# Reading a minibinder interface on a CHRD domain protein

The target is a CHRD domain-containing protein from Micrococcales, and the sequence shown may be just one domain of it. The binder is a helical minibinder of 64 residues.

Target sequence: MKSHAFRTAAVATAIISLLGITAPAEAKPGAAPAIPLNTGQEVGPVHTGAGGSFTYTIDDDELCYTLTVRDLSAPAMAAHIHLASRNVAGGVVIPLEVDSGTDWTIDTCTTEDSAVLAAIESNPGDYYVNVHNADFPGGEVRGQLK

Starting binder: MTAEEVAEAMSRAFEALYGSDYREKFRGMSDEEKARFGREAKRRIRERFPEAWRRMEEFIRSLR

Backbone model:
């Protein structure tokens, strides 16, 4: 008799714990997910094992981003946002900063044409990030925006 | 110009500056050494092999 009634009362304690954890109602929908950069997204064959990630935010004429690369086969020489759908190479739209090594992170903001940034924000799948080096002038790692 | 032709021109520039084993030497560098090498190599290629550098830039711009 003791255990059943008090165990039911302990349910109130468990309910309190559940109520306490339900406070995450402030989940932030629309937080931009990290965009994977990899060799497999390149148009031409690239089999080096290099990788990275890209995140970005747009506010009118301001693009802020974090660009991370790991294990590039040669020093990075340039990076950009390009205009093309998956599996297609396209023209440069926005130059991005790079470090000179093979493993680094750039975290910065740049001022760009607000109409260009609006287009990226409206149709991110039409754009990709690409990191170029001397061994892969067309790019070693690529990531389609989303 | 193809990506392969651009890469070959850049490879010849690196070999002229650093020797034919430059990739093997590079792979043996620490992360800090690789960053320093990359910075210096960009500068030296722009100065001594401006045609190879221009070809890479033009190739990237011609992607459309």
């Amino acid at each position: 008799m003791k255990s059943h009634a008090f165990r039911t009362a302990a349910v109130a304690t468990a309910i309190i714990s559940l109520l306490g954890i339900t406070a995450p109602a402030e989940a932030k929908p629309g937080a931009a997910p990290a965009i994977p950069l990899n060799t497999g997204q390149e148009v031409g064959p690239v089999h080096t094992g290099a990788g990275g990630s890209f995140t970005y935010t747009i506010d009118d004429d301001e693009l802020c981003y974090t660009l991370t690369v790991r294990d590039l086969s040669a020093p990075a020489m340039a990076a950009h946002i390009h205009l093309a759908s998956r599996n297609v190479a396209g023209g440069v739209v926005i130059p991005l900063e790079v470090d000179s090594g093979t493993d680094w992170t750039i975290d910065t903001c740049t001022t760009e044409d607000s109409a260009v940034l609006a287009a990226i924000e409206s149709n991110p799948g039409d754009y990709y990030v690409n990191v170029h080096n001397a061994d892969f002038p067309g790019g070693e790692v690529r990531g389609q925006l989303k | 110009m193809t990506a392969e032709e651009v890469a070959e021109a850049m490879s010849r520039a690196f070999e002229a500056l650093y020797g034919s084993d430059y990739r093997e030497k590079f792979r043996g560098m620490s992360d800090e050494e690789k960053a320093r090498f990359g910075r210096e190599a960009k500068r030296r290629i722009r100065e001594r092999f401006p045609e190879a550098w221009r070809r890479m830039e033009e190739f990237i711009r011609s992607l459309r």

The site on the target combines strand residues, including Met77, His80, Asp103 and His132, with loops that carry Ala74 and Pro75, Ala89 to Val92, Ser100 to Thr102, and Asn133 to Pro137.

All structures and outcomes here are computed, and none is measured by experiment. Each step makes one or more swaps in the incumbent, the best design so far, and is judged against it. Swapped residues always belong to the binder.

## Phe14Asn

Does Phe14Asn leave the binder's predicted affinity intact? No, it drops sharply.

Phe14, in helix 1, rests against the target's Met77 and Ala134. With asparagine there, the complex cannot be modelled with confidence. A small polar amide is probably a poor substitute for a broad ring on this nonpolar patch.

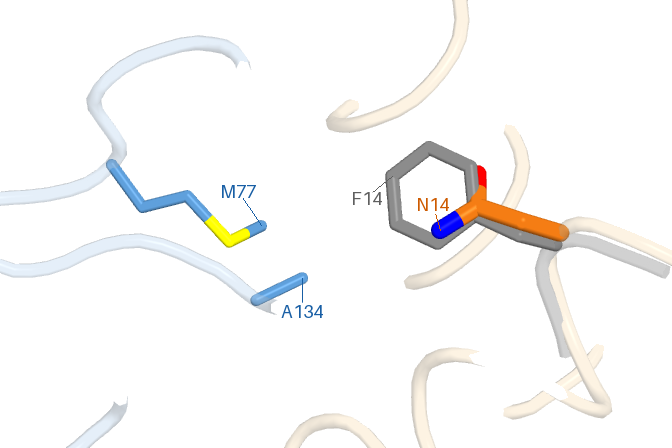
Phe14Asn near the target's Met77 and Ala134, with the old side chain in grey, the new one in orange and target residues in blue. Throughout, dashed lines are the polar contacts of just the one model drawn; the text follows the consensus of the predictions, so the two can differ.

## Asp31Thr/Lys34Ile

Is complex formation predicted to be favoured or disfavoured by Asp31Thr/Lys34Ile? Strongly disfavoured.

In helix 3, Asp31 sits near the like charge of the target's Asp103, while Lys34 leans on its Thr102. The variant has no reliable placement, even though the repulsion is removed. Threonine and isoleucine both branch close to the backbone, which may strain the helix, but neither swap can be blamed individually.

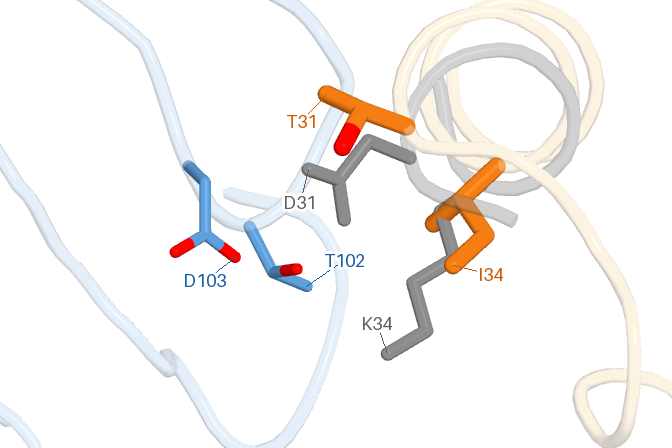
Asp31Thr/Lys34Ile laid onto the earlier pose, beside the target's Thr102 and Asp103.

## Lys42Asn/Ile45Glu

If we make Lys42Asn/Ile45Glu, do we lose predicted affinity? Yes, it falls a long way.

Lys42, in helix 3, hydrogen-bonds to the backbone of the target's Ala76 and lies along Met77, which Ile45 just grazes. The variant's position on the target is uncertain. Asparagine may be too short to do lysine's job, and glutamate puts a charge near a greasy side chain; either could matter.

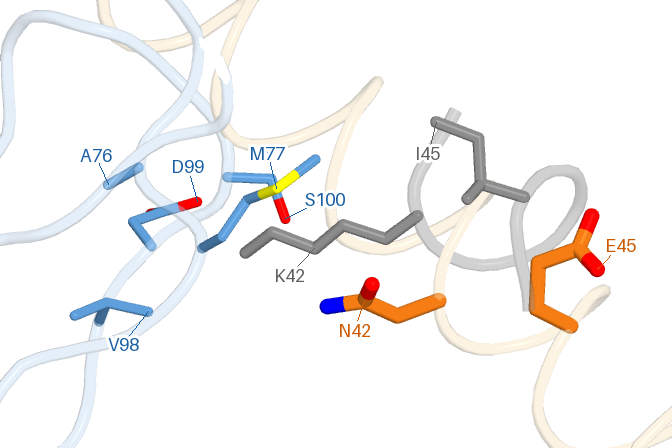
Lys42Asn/Ile45Glu laid onto the earlier pose, with the target's Ala76, Met77 and Val98 to Ser100.

## Gly38His

Could you say whether, after Gly38His, the binder is expected to attach better than before? No, it is expected to attach far less well.

Gly38 marks a spot where helix 3 skims the target's Pro75 and Ser100. The histidine variant yields no trustworthy complex. Glycine has no side chain and permits a close approach, so the likely trouble is a lack of room for the ring.

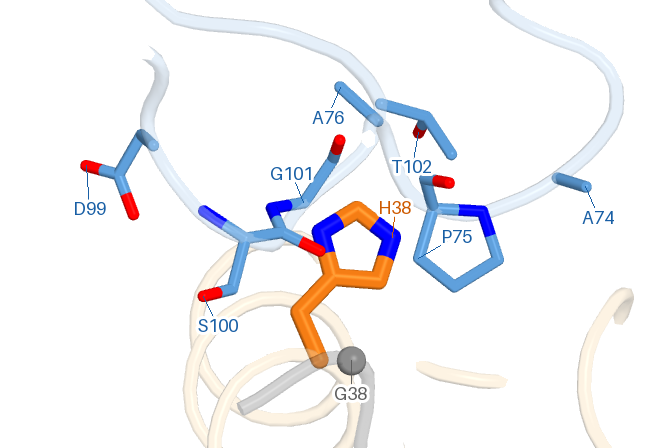
Gly38His laid onto the earlier pose, among the target's Ala74 to Ala76 and Asp99 to Thr102.

## Ala7Leu

Does Ala7Leu improve predicted binding to the target? No, it makes it much worse.

Ala7, in helix 1, sets its methyl group against the target's Pro137. Leucine is also nonpolar, yet the variant finds no convincing fit. This suggests a tight spot where extra bulk pushes the partners apart.

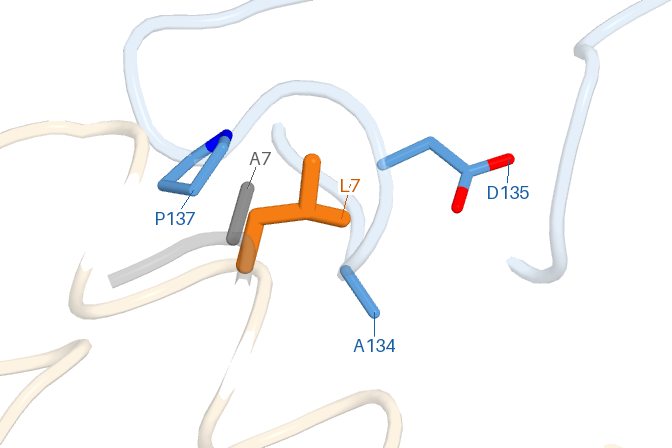
Ala7Leu beside the target's Ala134, Asp135 and Pro137.

## Arg23Ile

Does the Arg23Ile variant lose or gain predicted affinity relative to the incumbent? It loses a great deal.

Arg23, in helix 2, forms a salt bridge with the target's Asp135. Isoleucine has neither the charge nor the reach for this, and the modelled docking becomes unreliable. The ion pair may help hold the binder in place.

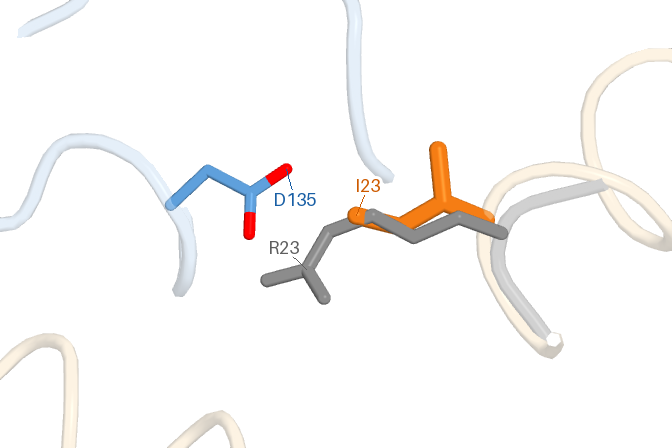
Arg23Ile laid onto the earlier pose, near the target's Asp135.

## Ala3Thr/Arg39Lys

Does Ala3Thr/Arg39Lys leave predicted affinity intact? No, it drops steeply.

Both positions are marginal: Ala3 in helix 1 brushes the target's Pro137, and Arg39 in helix 3 brushes its Asp99 and Ser100. Even so, the variant cannot be placed with any assurance. Such faint contacts do not explain the loss, and the two swaps cannot be separated here.

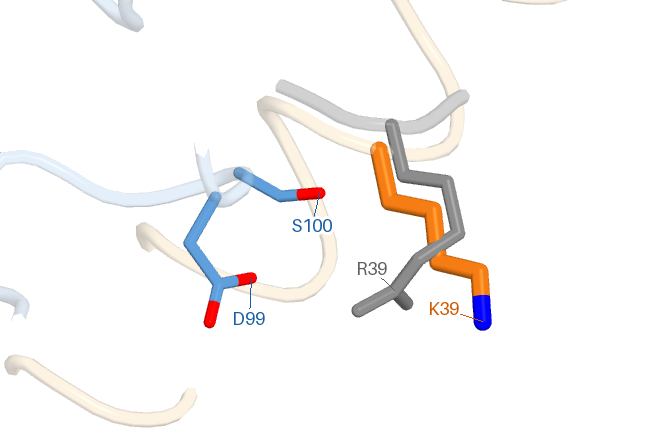
The Arg39Lys swap near the target's Asp99 and Ser100.

## Met56Phe

Is complex formation predicted to be favoured or disfavoured by Met56Phe? Strongly favoured.

Met56, in helix 4, nestles among the target's Met77, His132, Asn133 and Pro137, and phenylalanine keeps the same neighbours. A flat, rigid ring probably fills this space more fully than a flexible chain. Elsewhere, the binder's Ala7 now also meets the target's Asp135, and Lys42 hydrogen-bonds to the backbone of Met77, hinting at a snugger overall fit. This variant becomes the incumbent.

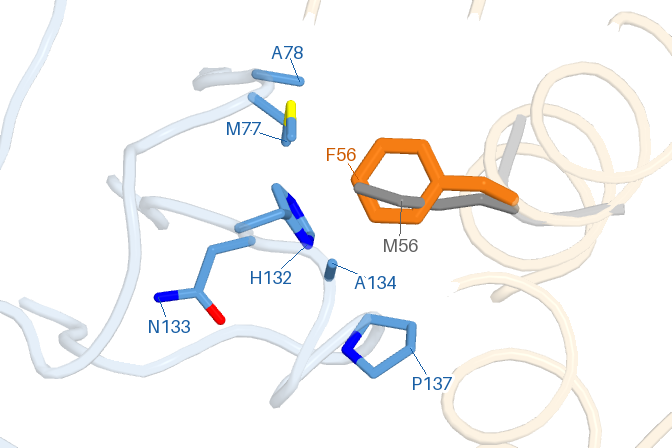
Met56Phe among the target's Met77, Ala78, His132 to Ala134 and Pro137.

## Arg23Met

If we make Arg23Met, do we lose predicted affinity? Yes, it falls heavily.

Arg23 still pairs with the target's Asp135 in the incumbent, whereas the methionine variant has no dependable binding mode. Methionine is long, unbranched and comfortable in helices, yet it fares as isoleucine does. That points to the missing charged group as the shared problem.

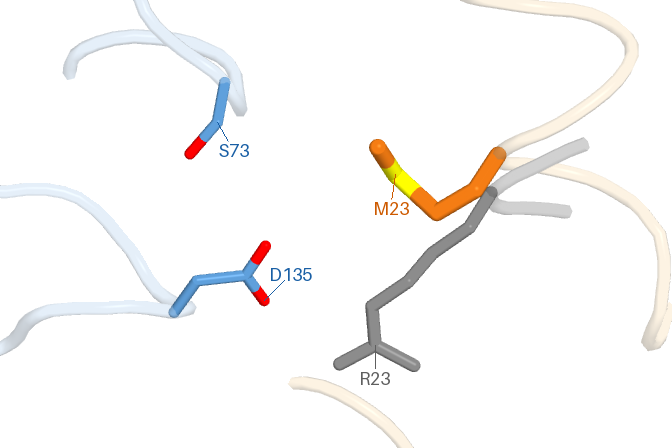
Arg23Met near the target's Ser73 and Asp135.

## Ala7Val/Phe26Glu

After Ala7Val/Phe26Glu, is the binder expected to attach better than before? No, the prediction is far poorer attachment.

Ala7 lies against the target's Asp135 and Pro137, and Phe26, in helix 2, covers its Ala74, Pro75 and Thr102. No credible complex emerges for the variant. Valine may crowd position 7, as leucine seems to, while glutamate brings charge to a largely nonpolar patch. Either or both could be responsible.

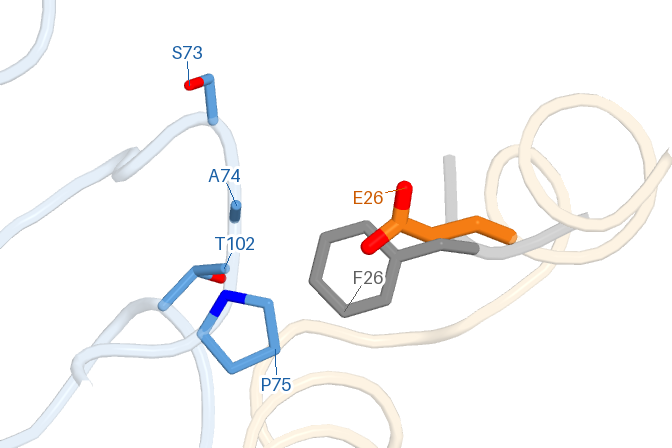
The Phe26Glu swap laid onto the earlier pose, beside the target's Ser73, Ala74, Pro75 and Thr102.

## Phe14Met

Does Phe14Met improve predicted binding? No, it makes it far worse.

Where Phe14 touches the target's Met77 and Ala134, methionine makes no lasting contact. The binder's Ala7 also loses touch with the target's Asp135. Taken with the asparagine result, this suggests that being hydrophobic is not enough and that the ring's size and shape matter.

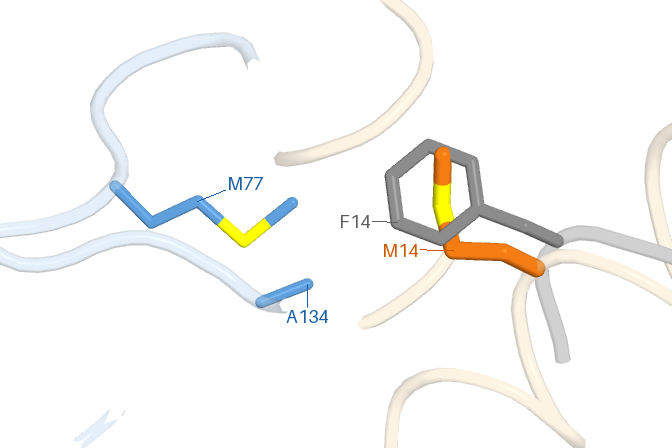
Phe14Met beside the target's Met77 and Ala134.

## Lys34Ala/Gly38Pro

Could you tell me whether the Lys34Ala/Gly38Pro variant loses or gains predicted affinity relative to the incumbent? It loses by a wide margin.

In the incumbent, Lys34 only grazes the target's Gly101 and Thr102, and Gly38 its Pro75 and Ser100. Afterwards, the backbone of Ala34 hydrogen-bonds to Ser100, Pro38 presses against Asp99 and Ser100, and the binder's Asp31 is no longer close to the target's Asp103.

These changes look helpful, so the contacts do not explain the result. Proline may distort helix 3 or crowd the close approach, though the alanine swap could also contribute.

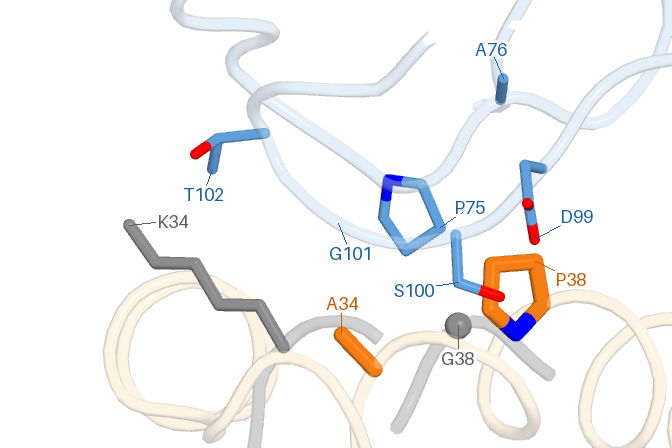
Lys34Ala/Gly38Pro with the target's Pro75, Ala76 and Asp99 to Thr102.

## Arg39Lys

Does Arg39Lys leave predicted affinity intact? It does better than that: predicted affinity actually increases.

Arginine and lysine are both positive, and each makes only glancing contact with the target's Ser100, so the contacts offer no reason for the gain. The earlier loss with Ala3Thr/Arg39Lys may have come from the threonine, but that design also lacks Phe56, so the comparison is imperfect. Lys39 joins Phe56 in the incumbent.

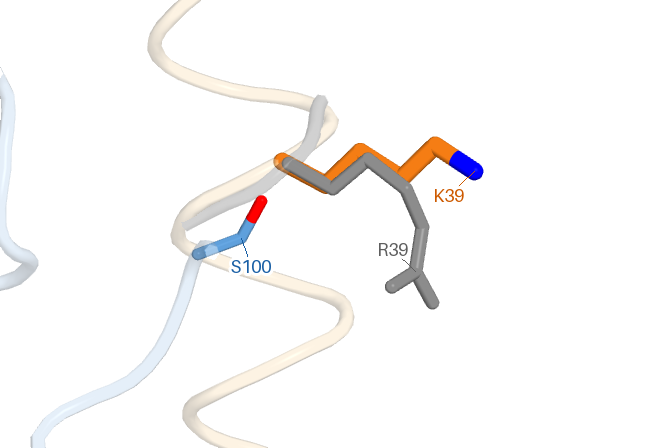
Arg39Lys near the target's Ser100.

## Ala35Asn/Ile60Asn

Is complex formation predicted to be favoured or disfavoured by Ala35Asn/Ile60Asn? Disfavoured.

Ala35, in helix 3, lightly touches the target's Ser100 and Gly101, while Asn35 hydrogen-bonds to its Asp99. Ile60, in helix 4, lies against the target's His80 and His132; Asn60 keeps both contacts and adds a hydrogen bond to His132.

Polar groups must give up water to form such bonds, and the new ones may not repay that cost or the loss of isoleucine's nonpolar surface. The share of each swap is unknown.

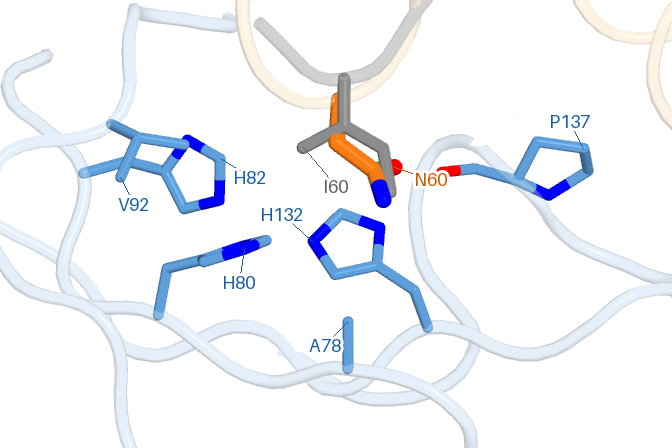
The Ile60Asn swap among the target's Ala78, His80, His82, Val92, His132 and Pro137.

## Ala9Met/Asp31Lys

If we make Ala9Met/Asp31Lys, do we lose predicted affinity? No, we gain it.

Position 9, in helix 1, has no stable contact with the target as either alanine or methionine. At position 31, an aspartate close to the target's Asp103 gives way to a lysine that lies against it and forms a salt bridge. Turning repulsion into attraction is the likeliest explanation, but an indirect effect of Met9 cannot be excluded. Both swaps enter the incumbent.

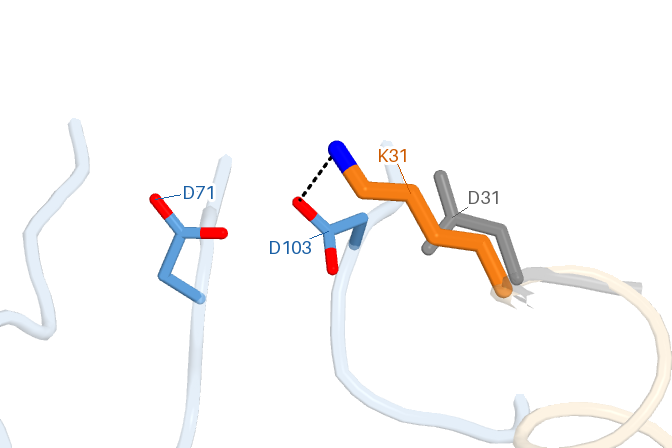
The Asp31Lys swap near the target's Asp71 and Asp103.

## Phe26Tyr

After Phe26Tyr, is the binder expected to attach better than before? No, it is expected to attach less well.

Tyrosine covers the target's Ala74, Pro75 and Thr102 just as phenylalanine does, but the binder's Ala35 loses the contact it has by now with the target's Ser100. The added hydroxyl may be awkward to accommodate here, nudging the neighbouring helix out of place.

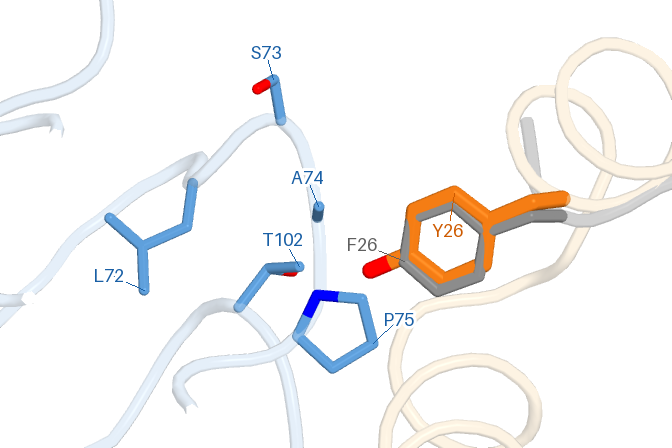
Phe26Tyr beside the target's Leu72 to Pro75 and Thr102.

## Phe59Tyr

Does Phe59Tyr improve predicted binding? No, it is roughly neutral.

Either ring at this helix 4 position rests on the target's Pro137, and aromatic faces generally suit proline. Here the hydroxyl presumably has room, perhaps pointing into water. The incumbent keeps Phe59.

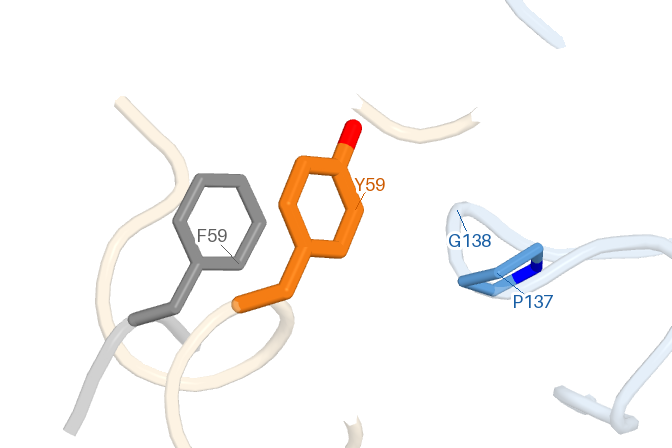
Phe59Tyr beside the target's Pro137 and Gly138.

## Lys31Leu/Phe37Tyr

Does the Lys31Leu/Phe37Tyr variant lose or gain predicted affinity relative to the incumbent? Neither; it is about level.

Leu31 still touches the target's Asp103 but cannot form the salt bridge. Tyr37, in helix 3, keeps the phenylalanine's contact with the target's Pro75. The salt bridge may therefore matter less than having a sizeable, non-acidic side chain at position 31, unless the tyrosine offsets a loss. The incumbent stays unchanged.

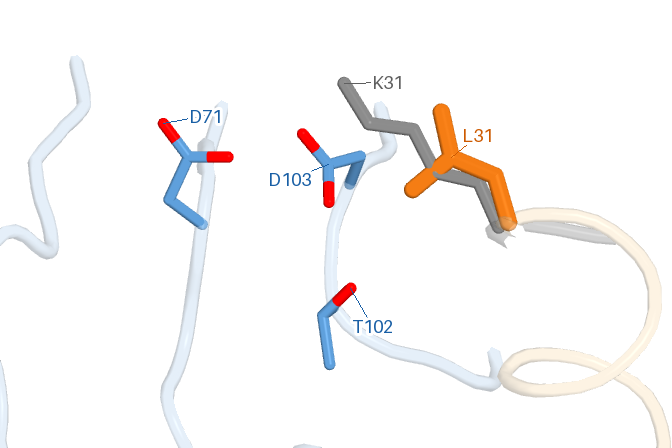
The Lys31Leu swap near the target's Asp71, Thr102 and Asp103.

## The best design

The best design carries Ala9Met/Asp31Lys/Arg39Lys/Met56Phe. Its predicted binding is far better than that of the starting binder, and its interface is modelled with confidence.

Final binder: MTAEEVAEMMSRAFEALYGSDYREKFRGMSKEEKARFGKEAKRRIRERFPEAWRRFEEFIRSLR

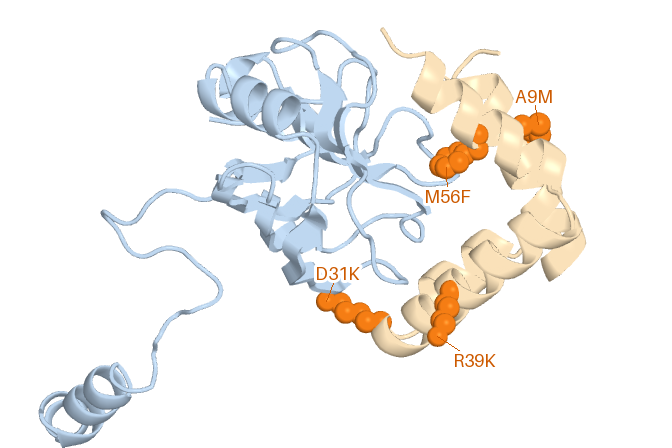
The whole final complex, with the target in pale blue, the binder in pale orange and the side chains that differ from the start as orange spheres.

## What this target wants from a binder

The predictions favour aromatic packing around the target's Met77, Pro75 and Pro137. On the binder, that means phenylalanine at position 56, the largest gain from any step, and at positions 14 and 26. Position 59 accepts tyrosine too, as does position 37 in the pair tested. Val6, Met10, Trp53 and the backbone of Leu63 also meet the target but are untested.

Around this core, the predictions favour Arg23 opposite the target's Asp135 and lysine over arginine at position 39. Opposite the target's Asp103, lysine or leucine at position 31 appears suitable, although both are tested only alongside other swaps. Lys42, which reaches the backbone of the target's Met77, and Ile60, against its His80 and His132, seem worth keeping, with the same caveat.

The predictions argue against extra bulk at Ala7 and Gly38, uncharged replacements for Arg23, loss of the ring at position 14 and a hydroxyl at position 26. Proline within helix 3 and an acid facing the target's Asp103 also look best avoided, and an added hydrogen bond is no guarantee of better predicted binding.